Q: The target is a deaminase from Actinomycetota, possibly a single domain of it.

Target sequence: MASKKAPAPLGPYTPVVRAGDWVIVSGQLGIKDGALVTGGVSAQTTQAVKNLKERLKEQGCTLNDIAKTLCFLTDMDTFATFNEAYVAGFAGARPARSTIGVAALPFGGSVEIEAWAYKPVAAPKPVATKVSVKKSVTKSGATKVSAKKKVSVKKSTNKKSPPRRAKK

Starting minibinder: GLKEIMKDFMDDLKTALNAFKKNMAKAFKDFKAAGGGSKDAMRKMMRKIRRIMREFAQDLPNAMIRLMRRLQRQ

Computed backbone of the complex, before any changes:
């Protein structure tokens, strides 16, 4: 009975968290079948990217949805070897990246990769707006007063706005 | 089955040995390219060799752990 799931988390933490439009993936190590893969930083990087891909898939994301990675190496002298495997694993996806040297990683790992993906939740489809003009008749009495101040009325209808400021 | 589990274990060992050989060869190549005699080149080569030895020493227990976990699932 073979399972193709990502490795179970190794401690009291959540492997993948959705926070609004962001999907945050805990650092992935080069672990397969409960142990680090053999072959040093190159093999561990390849496996870590595979594990990251599986975590993203659980949330409907791909490597192309990643905006930022944080990469941790226990030996910065291996950066070129790490980078070769990283670039191959990302297969054309090119998120922003920081790479930081650390004293140690769990299980004696050589590399760990954390990722932040941006995948908006599907927005409700917009309703054609030309027809809804008539519903504002009840407000026209208040609104016409503000020809001098022209304020706008509305309460909490700005949730579907793009990153422009929600109007009032 | 058991035959595939033993093959995977042998492949783990082969991968570990090949990585060791490749990395050692590159460490000596980099040392020669840096002039071979400077204190900095020697220091860098020794650090690389220490890392390569550590990685190889890790690979053997990890291969054994993977083997044992797969045998337990038989």
């Amino acid at each position: 009975m073979a399972s193709k799931k990502a490795p179970a988390p190794l401690g009291p933490y959540t492997p993948v968290v959705r926070a609004g439009d962001w999907v945050i993936v805990s650092g992935q190590l080069g672990i397969k079948d409960g142990a680090l893969v053999t072959g040093g930083v190159s093999a561990q990087t390849t496996q870590a990217v595979k594990n990251l891909k599986e975590r993203l898939k659980e949330q409907g994301c791909t490597l192309n949805d990643i905006a930022k990675t944080l990469c941790f190496l226990t030996d910065m002298d291996t950066f070129a070897t790490f980078n070769e495997a990283y670039v191959a694993g990302f297969a054309g996806a090119r998120p922003a990246r920081s790479t930081i040297g650390v004293a140690a990683l769990p299980f004696g790992g050589s590399v760990e990769i954390e990722a932040w993906a941006y995948k908006p939740v599907a927005a409700p489809k917009p309703v054609a707006t030309k027809v809804s003009v008539k519903k504002s008749v009840t407000k026209s009495g208040a609104t016409k007063v503000s020809a001098k101040k022209k304020v706008s009325v509305k309460k909490s209808t700005n949730k579907k706005s793009p990153p422009r400021r929600a109007k009032k | 089955g058991l035959k595939e589990i033993m093959k995977d274990f042998m492949d783990d060992l082969k991968t570990a040995l090949n990585a060791f050989k490749k990395n050692m060869a590159k460490a000596f190549k980099d040392f020669k390219a840096a002039g071979g005699g400077s204190k900095d080149a020697m220091r860098k080569m020794m650090r690389k060799i220490r890392r390569i030895m550590r990685e190889f020493a890790q690979d053997l227990p990890n291969a054994m752990i993977r083997l044992m976990r797969r045998l337990q699932r038989q």

A: All structures and effects on binding described here are computed predictions, with no experiment behind them.

Q: What does the binder mutation Q58N do?

A: It ranks lower than the starting design. Q58, on the binder's second helix, hydrogen bonds to the backbone of target G108, whereas the mutant has no reliably predicted pose. Asparagine keeps the amide but is one carbon shorter, so it may fall short of that loop.

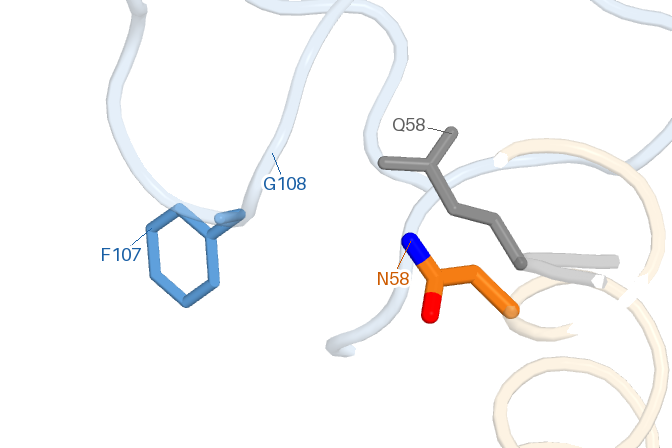
Q58N beside target F107 and G108, with the old side chain in gray, the new one in orange and target residues in blue. Here and below, any dashes link polar atoms that lie close in one sampled model; only those that persist from model to model count as bonds in the text.

Q: And L60Y, on the same helix?

A: This mutant is inferior to the start by the score. L60 has no consistent contact with the target, and with tyrosine the complex cannot be placed with confidence. The larger, more polar ring might disturb the binder's own packing.

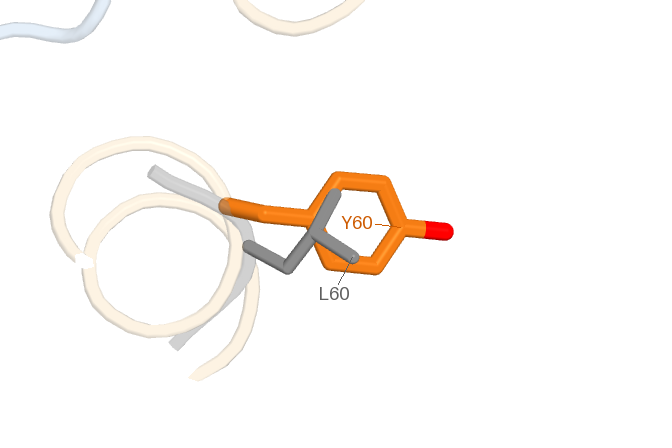
L60Y laid onto the earlier design's pose, with no target residue near enough to draw.

Q: How does R66M fare?

A: It ranks higher and becomes the running best. Binder R66 hydrogen bonds to the backbone of target K32, A35 and L36 and rests against D33. Methionine gives up those bonds and lies against D33 and V37. Binder A16 also gains contact with target T38, while binder R69 loses its packing against G34. A flexible, uncharged side chain may suit this loop because it can cover the greasy V37 without bringing a positive charge near K32.

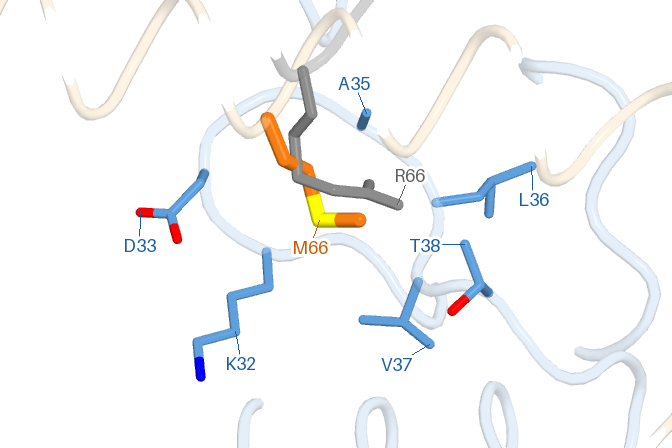
R66M with target K32, D33, A35, L36, V37 and T38.

Q: With M66 in place, what about R73K?

A: It ranks level with the running best and is not kept. Lysine forms the same salt bridge to target D33 as arginine, so either positive group seems to serve. Added contacts from binder E55 to target G40 and binder M66 to target A35 bring no clear gain.

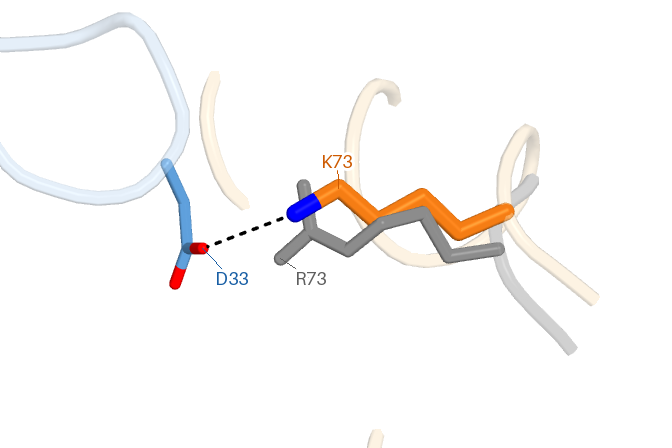
R73K with target D33.

Q: What happens with A63Q?

A: The mutant ranks far lower. Binder A63 only grazes target T38, and glutamine leaves the binding pose uncertain. The alanine probably sits in a gap too tight for a long polar side chain.

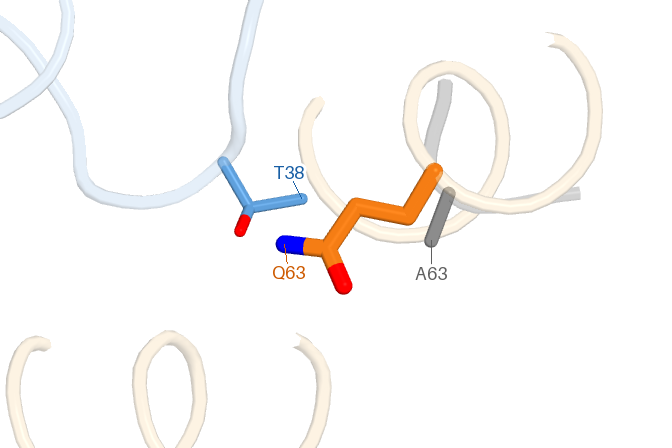
A63Q laid onto the earlier design's pose, next to target T38.

Q: And A16V, on the first helix?

A: By the score, it is greatly inferior. Binder A16 nestles against target T38, but with valine no dependable pose emerges. Two extra methyl groups may crowd the threonine, and valine is also less at home in a helix than alanine.

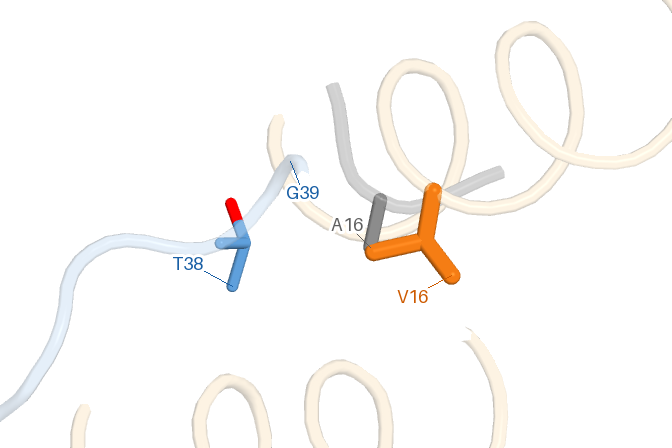
A16V with target T38 and G39.

Q: How does A63V compare with the running best?

A: It ranks lower. Valine brushes target T38 just as alanine does, so the contacts show no obvious cause. Together with the larger drop for glutamine, the result suggests there is little spare room at binder position 63.

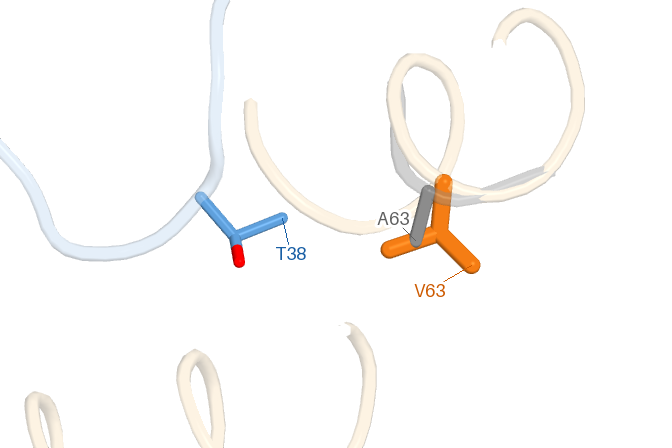
A63V with target T38.

Q: What comes of M64F?

A: This mutant is superior by the score, so F64 joins M66 in the running best. Neither methionine nor phenylalanine makes lasting contact with the target here. The ring might improve packing between the binder's helices, but the interface does not explain the gain.

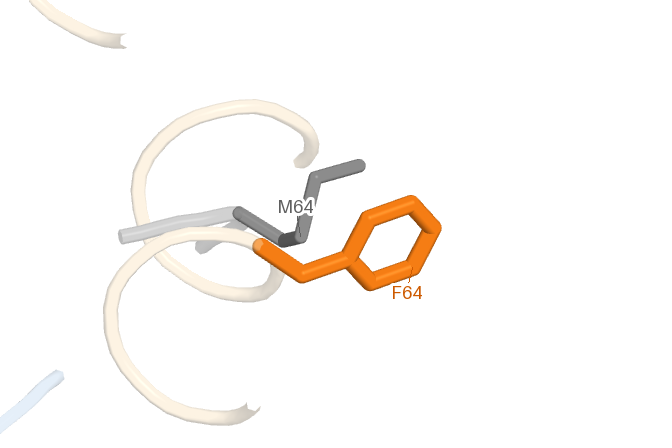
M64F, with no target residue close enough to show.

Q: What does R51S do?

A: It ranks much lower. Binder R51 lies against target D75 and T78 and forms a salt bridge with D75, while serine offers only a hydrogen bond to D75. Other binder contacts shift: R54 pairs with D75, E55 bonds to the backbone of target V41, and N62 loses target A35 as M66 gains it. These changes apparently cannot replace a long, positive side chain at this acidic patch.

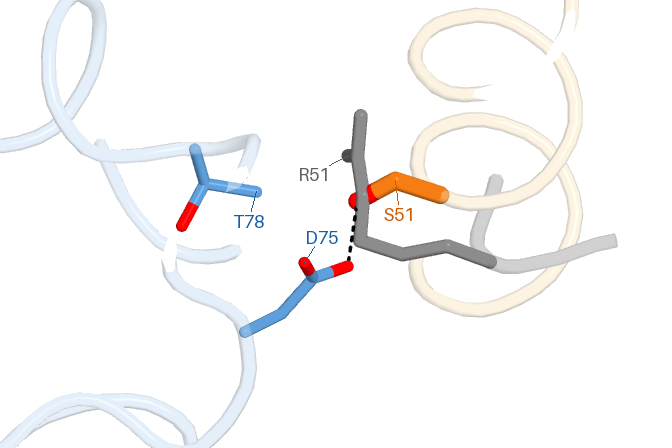
R51S with target D75 and T78.

Q: And E55I, one helical turn along?

A: The result is far inferior by the score. Binder E55 rests on target G40, and the isoleucine mutant has no trustworthy pose. A glycine leaves the target's polar backbone exposed, which may be a poor match for a branched, greasy side chain.

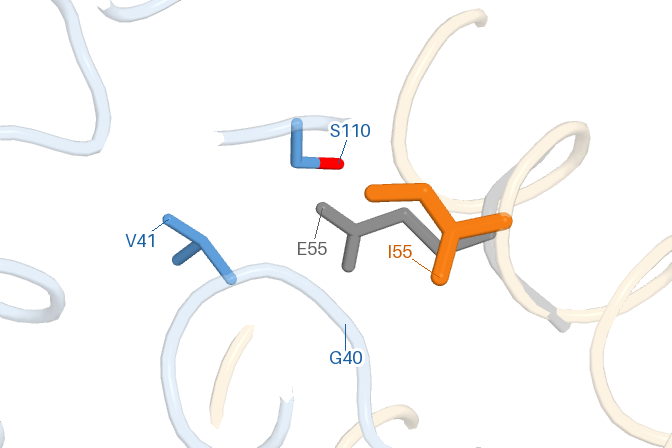
E55I with target G40, V41 and S110.

Q: Where does R69N rank?

A: Higher, and it is carried forward with M66 and F64. Binder R69 only skims target D33 and G34, whereas asparagine hydrogen bonds to the backbone of D33. Binder R47 also gains a salt bridge to target D75. The short amide seems to turn a loose contact into a specific one, though the distant bridge could contribute.

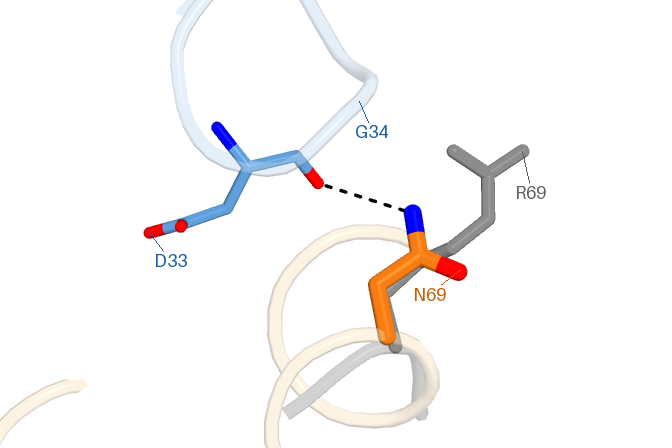
R69N with target D33 and G34.

Q: What is the effect of L67F?

A: The ranking is essentially unchanged, so L67 stays. Neither residue engages the target consistently, and an added contact between binder M66 and target A35 makes no evident difference. Either hydrophobic side chain appears to fit.

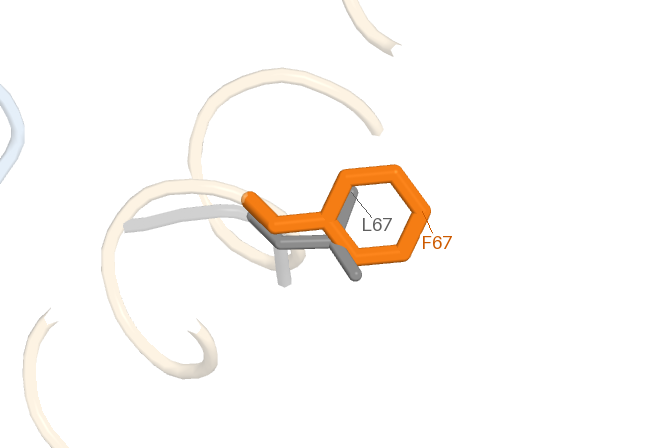
L67F, with no target residue within drawing range.

Q: What about E55D?

A: It is about equal by the score and is not adopted. Aspartate only grazes target G40 and S110, where glutamate sits against G40, and binder R47 loses its bridge to target D75. Set beside the isoleucine result, this suggests that a polar or acidic character matters more than reach at position 55.

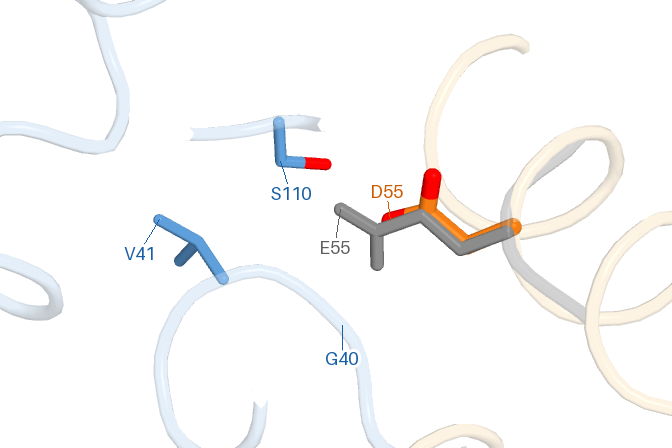
E55D with target G40, V41 and S110.

Q: How does I52T turn out?

A: It ranks alongside the running best, which stays as it is. Binder position 52 has no regular target contact with either residue, and M66 again picks up target A35. A smaller, more polar side chain seems to be tolerated here.

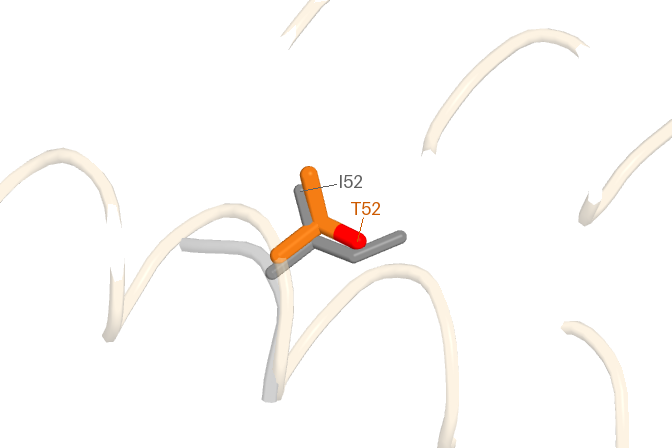
I52T, with no target residue nearby to display.

Q: And D40E in the binder?

A: It is neither superior nor inferior by the score, and D40 remains. The mutation lengthens an acidic side chain that has no stable contact with the target before or after. Binder R73 adds packing against target D33, to no clear effect.

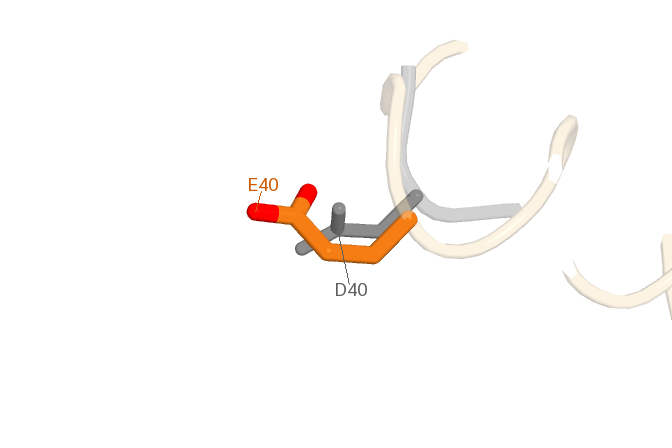
D40E, with no target residue close enough to appear.

Q: What does D12T do on the first helix?

A: This mutant ranks far lower. The backbone hydrogen bond between binder position 12 and target T38 survives, threonine adds packing against T38, and binder R70 no longer sits close to the like charge of target K32. None of that explains the drop. Losing the negative charge or putting a branched residue in the helix could be responsible.

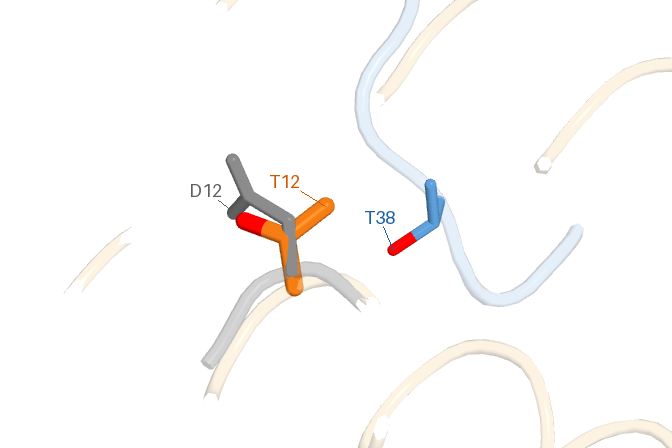
D12T with target T38.

Q: What happens with M66R, which restores the starting residue?

A: It is inferior by the score. Binder M66 lies against target K32, D33 and V37. Arginine keeps these contacts and adds packing on A35, a salt bridge to D33 and a hydrogen bond to the backbone of K32, but it also puts its charge near that lysine's. Elsewhere, binder R47 loses its bridge to target D75, and binder R70 is no longer close to K32. Methionine comes out ahead in both backgrounds, perhaps because repulsion and the cost of burying a charge outweigh arginine's extra bonds.

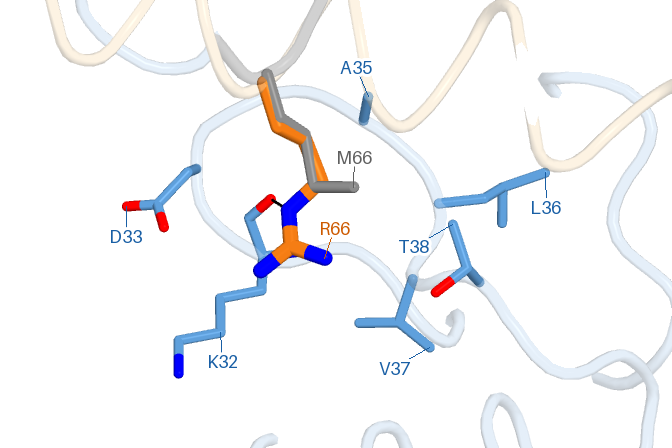
M66R with target K32, D33, A35, L36, V37 and T38.

Q: And Q58I?

A: It ranks lower than the running best. Binder Q58 now hydrogen bonds to the backbone of target F107 and G108, while isoleucine cannot form such bonds with its side chain and just brushes G108. Binder R47's bridge to target D75 also goes, and binder M66 gains target A35. Since asparagine also ranks lower, the position probably needs both glutamine's amide and its length.

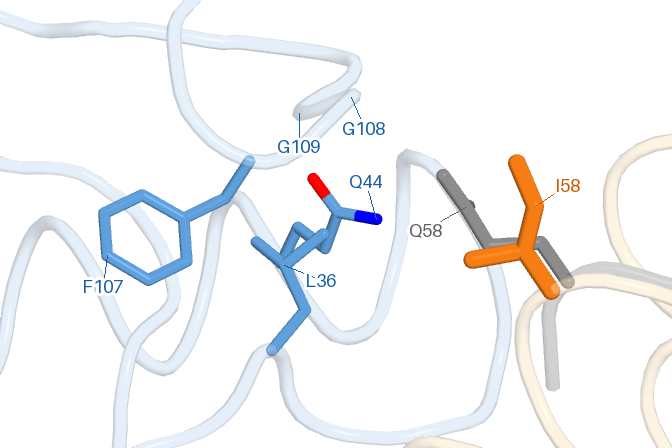
Q58I with target L36, Q44, F107, G108 and G109.

Q: Which design is best overall?

A: The one carrying M64F+R66M+R69N. It ranks far higher than the start, and its interface is predicted with confidence.

Final sequence: GLKEIMKDFMDDLKTALNAFKKNMAKAFKDFKAAGGGSKDAMRKMMRKIRRIMREFAQDLPNAFIMLMNRLQRQ

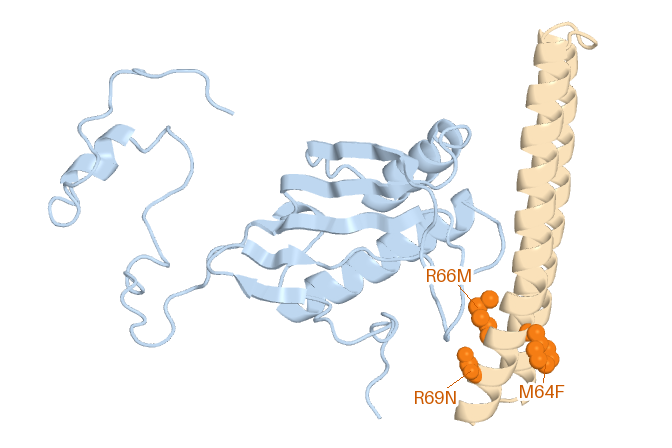
The whole final complex, with the target in pale blue, the binder in pale orange and the side chains that differ from the start as orange spheres.

Q: What does this target want from a binder?

A: The predictions favor a helical surface fitted closely to the target loop from K32 to G40. Around target T38 and G39, they favor alanine at binder positions 16 and 63 and aspartate at 12. Binder A19 and D59 also meet this stretch, and N62 and I65 cover target A35, though no mutant tests those residues.

Near target K32, D33 and V37, the preferred binder residues are an uncharged methionine at 66, a short amide at 69 to bond with the backbone, and arginine or lysine at 73 to pair with D33. The target's acidic D75 and D77 are met by binder R51 and R47, with the long, positive side chain at 51 predicted to matter greatly. Glutamine at 58 reaches the backbone of target F107 and G108, and either acidic residue suits 55 beside target G40. Away from the interface, phenylalanine is favored at binder 64, while 40, 52 and 67 tolerate the changes tried.

The predictions argue against extra bulk at binder 16 and 63, threonine at 12, serine at 51, isoleucine at 55, a shorter or nonpolar residue at 58, tyrosine at 60 and arginine at 66. They also caution against judging a mutation by the contacts it adds, since richer contacts at 12 and 66 accompany lower rankings.